# Reading a Greasy Ridge with a Polar Rim: A Minibinder Against a DUF3168 Protein

How does a small helical protein grip a surface that is oily in the middle and polar at its edges? That is the problem posed by this target, a DUF3168 domain-containing protein from an unclassified Symbiopectobacterium. Its site joins a strand and a loop rich in tyrosine, proline, isoleucine and leucine, bordered by threonine, glutamate, histidine, serine and asparagine. A binder must cover the oily part without stranding the polar groups around it.

Everything below, structures and effects alike, comes from a computer model: plausible, but not confirmed by any experiment.

Target sequence: MTETDIHPLIAGIANGNVYPYIIPLNSEGEPAISPPWVVFSFVSQLSADVLCGPAETTSSVQFDIYAKTIAQARDIRSAVIAAVSPLAPAHQMLTQEFDTETALYRATAELQFID

Starting binder, a 77-residue minibinder and the first parent sequence: SMTLAEAFEEFLEEHAEALKLSKSLEQRASLFYLYLKRLGRERGVPELDKSLVAEVQKFVKDPKNKEKFRRAVERVR

A model of the two together, with the target as the first chain:
């Protein structure tokens, strides 16, 4: 599983502000886009050999939603989770915090995908 | 010890799938900046500052490097 398997499912969320790993930065190193936005990252991938079939890969993908309010961040996170449900993710870990570097709320979902 | 050009060649090979999703030089430069930042952490180099973003953006705007982006994306089908 790669970035091109995830992005098409969520591309319309947050008015299209969906990026792998990092948002666009301007020449001053600041966000070149306005919130809300979604960043997704493959944080780990584990392959297991099986005796009688194709090897299975477990991908842990973290989705970070940045928004001016926690309510908006949570709503967008829920939309992301719904949008990736066709891939049947397992293990859902949800966190939320205020990110002082961006002065935005961050809602996070870490999901596991087996393929 | 590694030059910017050498790191760029590694980045293009390793991150081609993410590069297929990028549609602007700003986004591509940001991905390369992130790669350099992680490379510096993994190899014990001090964390890079915002001036590196401007340097990376100038680097990727060079026509030779823009063409390398295009070719790398085309190799991933």
């Amino acid at each position: 599983m790669t970035e091109t398997d995830i992005h098409p499912l969520i591309a319309g969320i947050a008015n299209g502000n969906v990026y792998p790993y990092i948002i666009p930065l301007n020449s001053e190193g600041e966000p070149a886009i306005s919130p809300p936005w979604v960043v997704f990252s493959f944080v780990s991938q584990l392959s297991a050999d099986v005796l009688c079939g194709p090897a299975e890969t477990t991908s842990s993908v973290q989705f970070d939603i940045y928004a001016k309010t926690i309510a908006q961040a949570r709503d967008i996170r829920s939309a992301v989770i719904a949008a990736v449900s066709p891939l049947a993710p397992a293990h859902q870990m949800l966190t939320q915090e205020f990110d002082t570097e961006t002065a935005l709320y961050r809602a996070t979902a870490e999901l596991q995908f087996i393929d | 010890s590694m030059t910017l050009a050498e790191a760029f060649e590694e980045f293009l090979e390793e991150h081609a799938e993410a590069l297929k999703l990028s549609k602007s030089l700003e986004q591509r430069a940001s991905l390369f900046y992130l790669y350099l930042k992680r490379l510096g952490r993994e190899r014990g180099v001090p964390e890079l500052d915002k001036s590196l973003v401007a340097e990376v953006q100038k680097f990727v705007k060079d026509p030779k490097n823009k063409e390398k982006f295009r070719r790398a994306v085309e190799r991933v089908r």

## Helices 1, 2 and 4 across the site

Does the A18G variant, changed on helix 1 of the binder, still hold onto the target as well as before?

No, it is predicted to hold on less well, so the parent sequence stays. Binder Ala18 sits against the target's Glu3, Pro20 and Tyr21. The model cannot place the glycine variant reliably, so its new contacts are unknown. Glycine has no side chain, and the likely cost is the small nonpolar contact that alanine supplies.

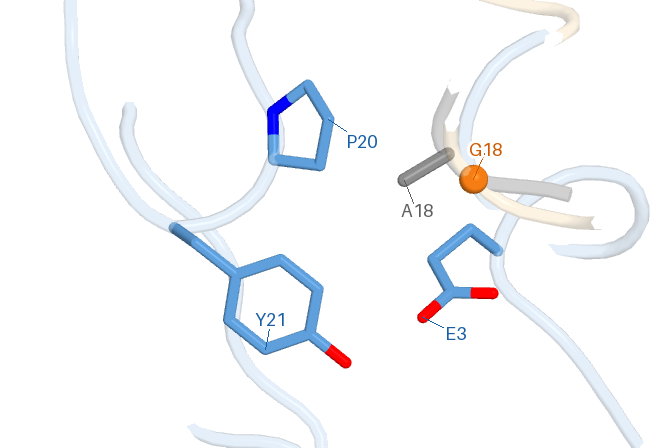
Close-up of A18G, with the old side chain in gray, the new one in orange and target residues Glu3, Pro20 and Tyr21 in blue. Here and below, any dashes link polar atoms that lie close in one sampled model; a bond that most other predictions lack is treated as absent in the text.

Would swapping the parent sequence for the S30M variant, on helix 2, improve our hit against the target?

No, the model predicts a large setback, and the substitution is dropped. The side chain of binder Ser30 hydrogen-bonds to the backbone of the target's Leu25. No trustworthy pose exists for the variant, but methionine is a poor hydrogen-bonding partner, so losing that bond is a reasonable explanation.

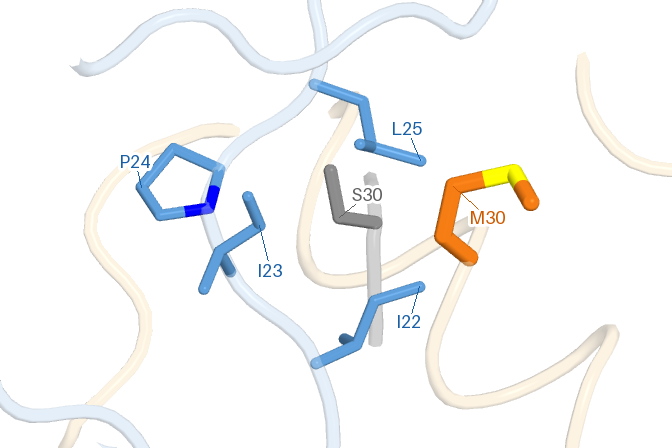
Close-up of S30M beside target residues Ile22, Ile23, Pro24 and Leu25.

Is binding lost with L31W, also on helix 2?

Yes, binding is predicted to decline sharply, and the parent sequence is kept. Binder Leu31 lies against the target's Tyr21 and Ile22. Tryptophan is oily too, so polarity is not the obvious culprit; its much greater bulk may be. The variant's own pose is too uncertain to settle the matter.

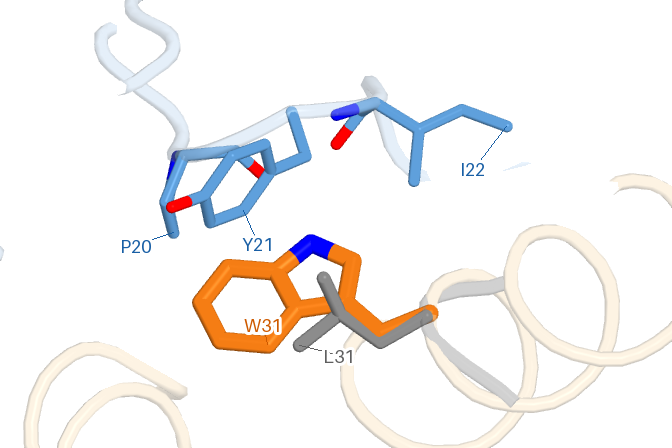
Close-up of L31W, laid onto the earlier design's pose, with target residues Pro20, Tyr21 and Ile22.

Is binding to the target diminished in the Q57R variant, on helix 4?

Yes, it is predicted to be diminished, and Gln57 remains. In the parent sequence its side chain hydrogen-bonds to the backbone of the target's Leu25 and rests on the target's Ser27. The model offers no dependable view of the arginine. A longer, charged side chain probably does not reproduce this pair of contacts.

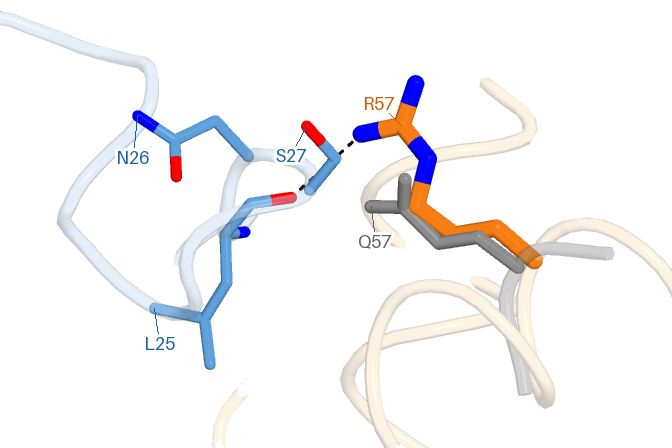
Close-up of Q57R with target residues Leu25, Asn26 and Ser27.

## Helices 1 and 2 beside the strand

Does the Q27R + A54V variant still hold onto the target as well as before?

No, it is predicted to hold on far less well, and neither substitution is carried forward. On helix 2, binder Gln27 covers the target's Tyr19 and Pro24; on helix 4, binder Ala54 makes only slight contact with the target's Ser27. The new contacts cannot be read with confidence. Placing a charge against Tyr19 and Pro24 may hurt, but this step cannot separate the two changes.

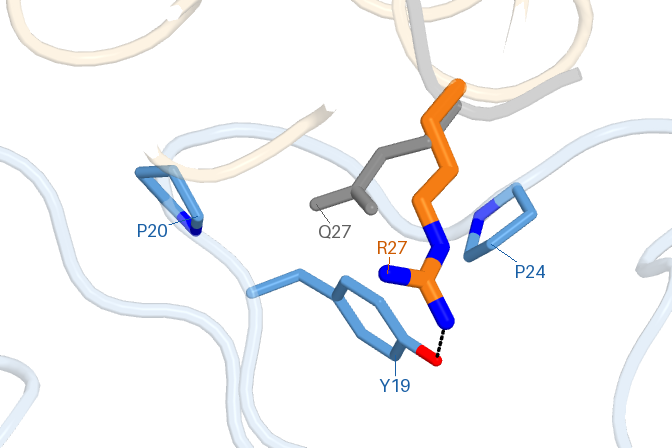
Close-up of Q27R with target residues Tyr19, Pro20 and Pro24.

Would swapping the parent sequence for the A18R variant improve our hit against the target?

No, a large setback is predicted, and Ala18 stays. This is the same spot beside the target's Glu3, Pro20 and Tyr21 where glycine is tried in the first step. Arginine could in principle attract Glu3, yet the prediction is poor. Its size is the likelier problem, though the variant's placement is unreliable.

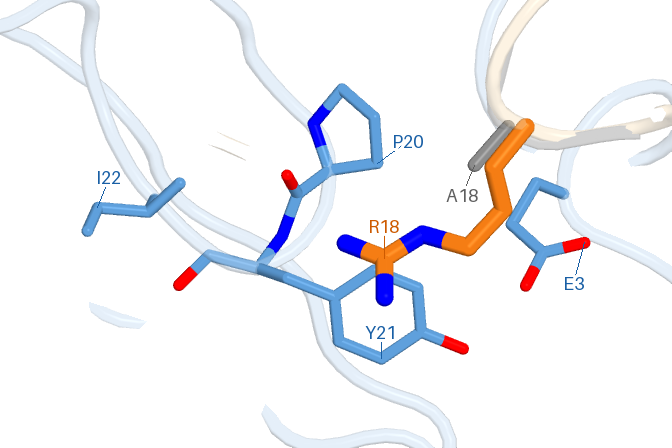
Close-up of A18R, laid onto the earlier design's pose, with target residues Glu3, Pro20, Tyr21 and Ile22.

Is binding lost with L21D + E26K?

Yes, binding is predicted to fall steeply, and the parent sequence is unchanged. Binder Leu21, on helix 1, nestles among the target's Glu3, Thr4, His7 and Pro20. Binder Glu26, on helix 2, lightly meets the target's Pro24, Leu25, Asn26 and Ala32. No firm pose emerges for the variant. Aspartate replaces an oily side chain with a negative one near Glu3, a plausible source of harm, but the share owed to E26K is unknown.

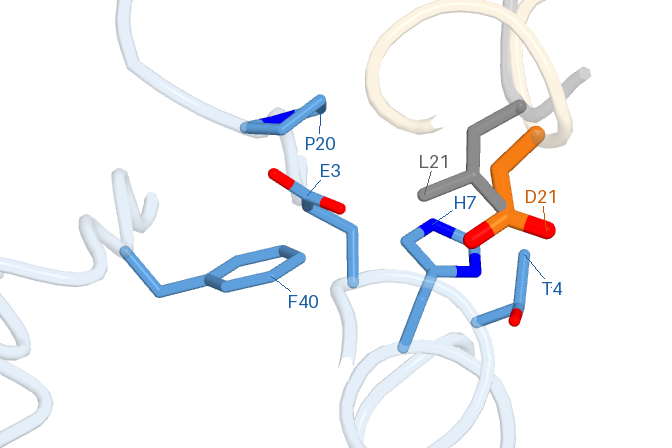
Close-up of L21D, laid onto the earlier design's pose, with target residues Glu3, Thr4, His7, Pro20 and Phe40.

Is binding to the target diminished in the E26R + L31K variant?

Yes, strongly diminished by prediction, so both positions revert. Glu26 has only its light contacts to lose, whereas Leu31 covers the target's Tyr21 and Ile22. Lysine's charge suits that oily patch badly, which may explain much of the drop. The pair is tested together, however, and its modelled position is not dependable.

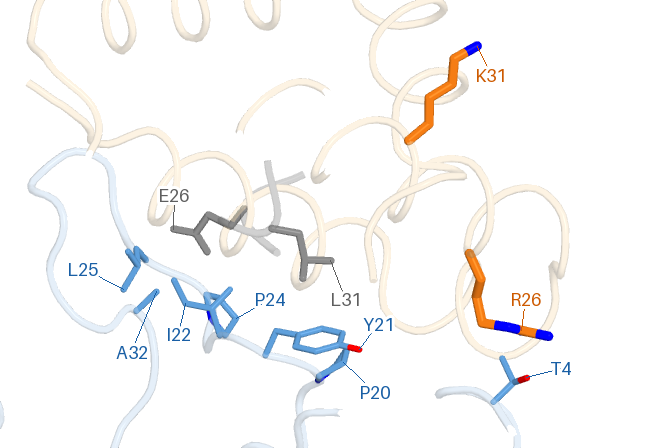
Close-up of E26R + L31K, laid onto the earlier design's pose, with target residues including Tyr21, Ile22, Pro24 and Leu25.

Does the L21E + A54Q variant still hold onto the target as well as before?

No, it is predicted to hold on far less well, and the parent sequence stands. Leu21 again gives up its oily contact with the target's Glu3, Thr4, His7 and Pro20, while Ala54 has just a faint touch on Ser27 to change. Glutamate, like aspartate, brings negative charge close to Glu3, a likely penalty. The model cannot fix the variant's pose, and A54Q may contribute.

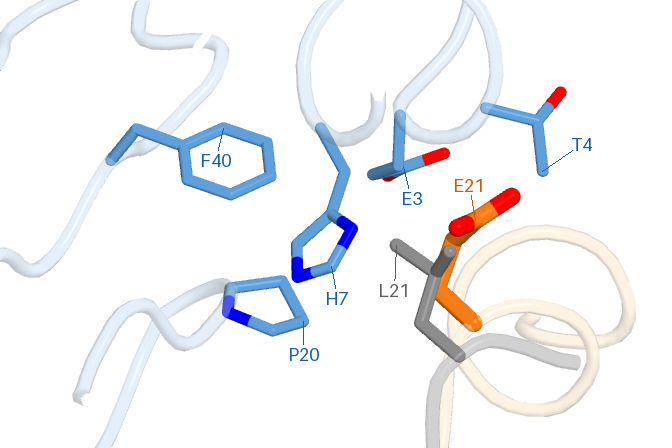
Close-up of L21E, laid onto the earlier design's pose, with target residues Glu3, Thr4, His7, Pro20 and Phe40.

## Helices 2, 3 and 4 around the loop

Would swapping the parent sequence for the L34W + V53M variant improve our hit against the target?

Yes, a large improvement is predicted, and both substitutions are carried forward. On helix 2, Trp34 keeps Leu34's contacts with the target's Tyr21 and Ile22. On helix 4, Met53 keeps Val53's hold on the target's Leu25 and Gly29 and adds Ser27. Binder Glu26 also gains Pro24 and Leu25, while Leu31 loses Ile22 and Gln57 loses its hydrogen bond to the backbone of Leu25. Larger nonpolar side chains may cover this oily surface better, though the gain cannot be divided between them.

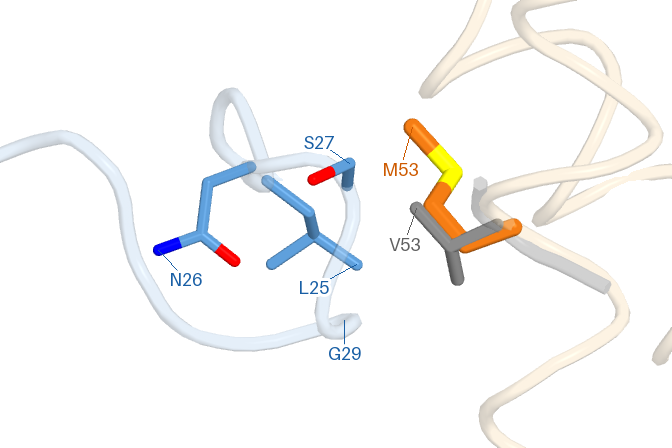
Close-up of V53M with target residues Leu25, Asn26, Ser27 and Gly29.

Is binding lost with A18E + K50L?

Yes, binding is predicted to decline greatly, and the new parent sequence stays. Ala18 still meets the target's Glu3, Pro20 and Tyr21; on helix 3, binder Lys50 lightly contacts the target's Ser27, Glu28 and Glu30. No reliable pose shows what replaces these contacts. Glutamate at 18 probably meets repulsion from Glu3, but K50L is changed at the same time.

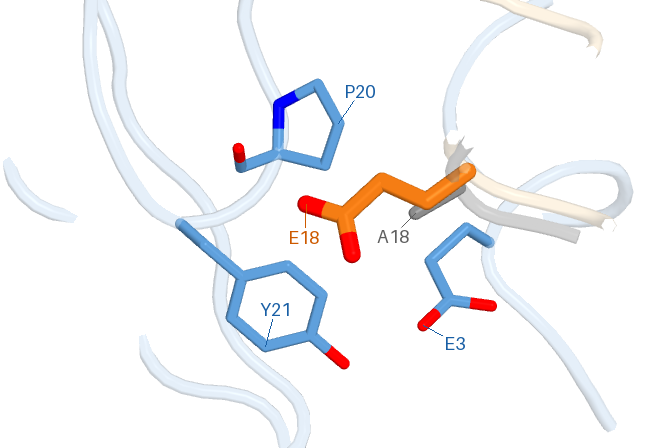
Close-up of A18E, laid onto the earlier design's pose, with target residues Glu3, Pro20 and Tyr21.

Is binding to the target diminished in the A18G + K50L variant?

Yes, it is predicted to be much diminished, and neither change is kept. Gly18 retains only a faint touch on the target's Glu3 and Pro20, and Leu50 has no lasting contact with the target. Losing lysine's positive charge near Glu28 and Glu30 may matter. A18G alone is already predicted to be harmful in the starting design, so K50L cannot be judged separately.

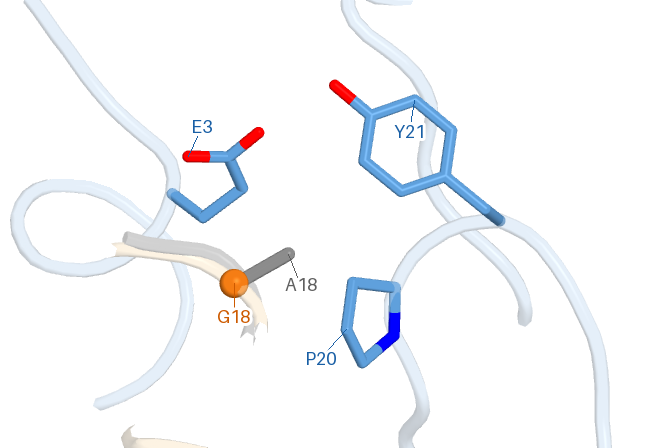
Close-up of A18G with target residues Glu3, Pro20 and Tyr21.

## Helix 2 and the outlying residues

Does the Q27V variant still hold onto the target as well as before?

Yes, and even better, according to the prediction; Val27 joins the parent sequence. It meets the same target residues as Gln27, Tyr19 and Pro24. Elsewhere, binder Leu31 gains Pro20, while Ala18 loses Tyr21 and Glu26 loses Leu25. A nonpolar side chain probably suits Tyr19 and Pro24 better than a polar one.

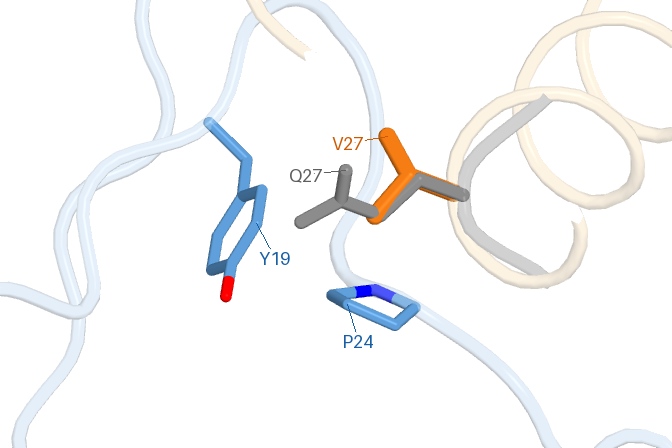
Close-up of Q27V with target residues Tyr19 and Pro24.

Would swapping the parent sequence for the A72V variant, on helix 5, improve our hit against the target?

No, it is predicted to be a lateral change, and the parent sequence is retained. Neither Ala72 nor Val72 has a lasting contact with the target. With nothing altered at the interface, a near-neutral result is unsurprising.

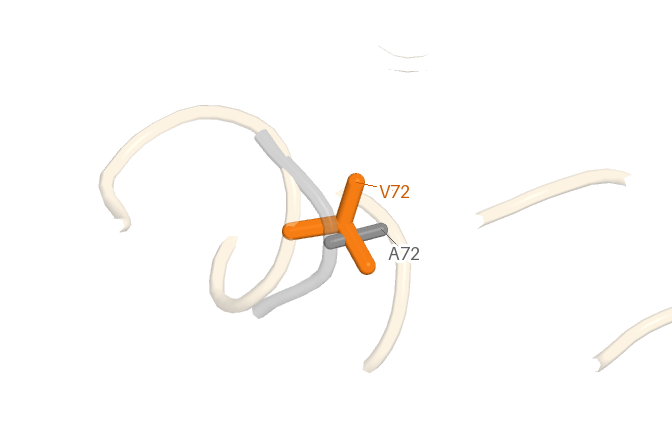
Close-up of A72V, with no target residue close enough to be drawn.

Is binding lost with K23D + D49E?

No, a gain is predicted, and both substitutions enter the parent sequence. Position 23 lies in a loop and position 49 on helix 3, and neither touches the target steadily before or after. The one recorded shift is a loss: binder Tyr33 no longer meets the target's Ile22. The contacts therefore do not explain the gain, nor does the step show which change matters.

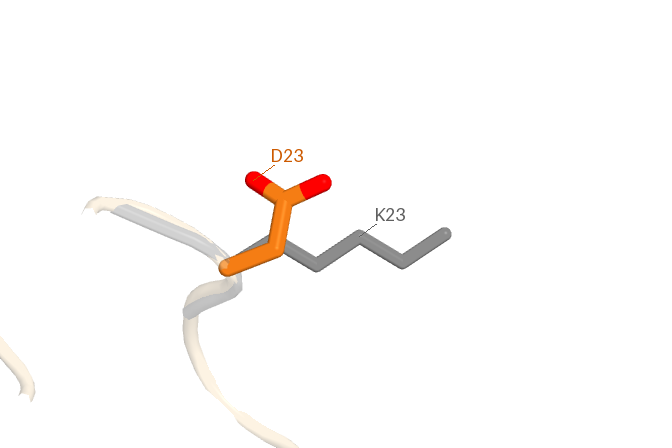
Close-up of K23D, with no target residue close enough to be drawn.

## Helix 1 at the polar edge

Is binding to the target diminished in the K20R + L21F variant?

Yes, it is predicted to be diminished, and the parent sequence remains. Arg20 keeps Lys20's contact with the target's Thr4. Phe21 holds His7 and Pro20 and gains Tyr19, but gives up Glu3 and Thr4. Nearby, binder Glu17 loses its hydrogen bonds to Thr2 and Thr4, while Ala18 regains Tyr21. Phenylalanine's larger ring may fit less well here, though the paired change leaves room for doubt.

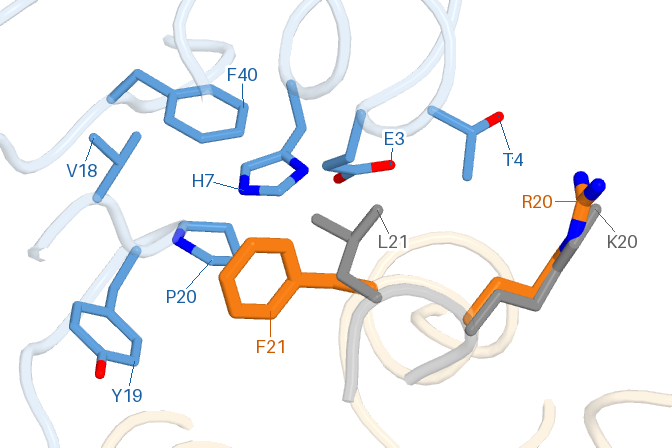
Close-up of K20R + L21F with target residues including Glu3, Thr4, His7, Tyr19 and Pro20.

Does the L21S + Q57Y variant still hold onto the target as well as before?

No, it is predicted to hold on far less well, and both substitutions are set aside. Leu21 contacts the target's Glu3, Thr4, His7 and Pro20; Gln57 now rests only on Ser27. The variant's contacts cannot be modelled with confidence. Serine is small and polar, so lost oily contact is a likely cause, but Q57Y is not tested alone.

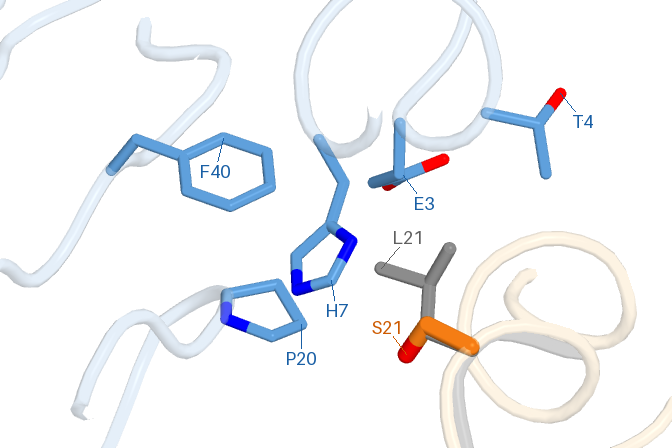
Close-up of L21S, laid onto the earlier design's pose, with target residues Glu3, Thr4, His7, Pro20 and Phe40.

## What this target wants from a binder

The best design is the parent sequence that carries L34W, V53M, Q27V, K23D and D49E. It is predicted to be far better than the starting design.

Final binder sequence: SMTLAEAFEEFLEEHAEALKLSDSLEVRASLFYWYLKRLGRERGVPELEKSLMAEVQKFVKDPKNKEKFRRAVERVR

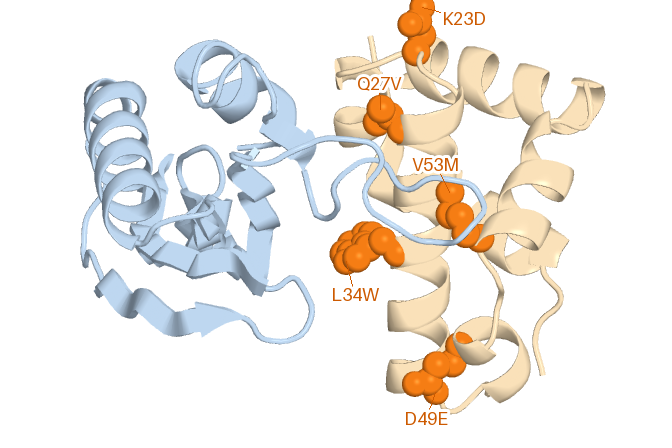
The whole final complex, with the target in pale blue, the binder in pale orange and the side chains that differ from the start as orange spheres.

The predictions favor nonpolar side chains along the middle of the interface. Position 21 favors leucine, reaching the target's Glu3, Thr4, His7 and Pro20: acidic, small polar and larger aromatic replacements all fare worse, though always alongside another change. Position 31 also favors leucine, since tryptophan alone fares far worse and lysine does so in a pair. Valine suits position 27, against Tyr19 and Pro24. Trp34 and Met53 work well as a pair, covering Tyr21, Ile22, Leu25 and Gly29; their separate worth is unknown.

Position 18 wants something small but not absent: glycine and arginine each fare worse alone, and glutamate does so beside K50L. Polar contacts matter too. Ser30 is best left able to hydrogen-bond to the backbone of Leu25, and Gln57 is better kept than changed to arginine. Glu17, which bonds to Thr2 and Thr4 in the final model, also looks worth preserving.

What to avoid, then, is charge set against the oily strand and loop, or bulk where a small side chain fits. Positions 26, 50 and 54 remain open questions, because each is changed only in company. The gain from K23D + D49E is a reminder that contacts do not account for every predicted effect.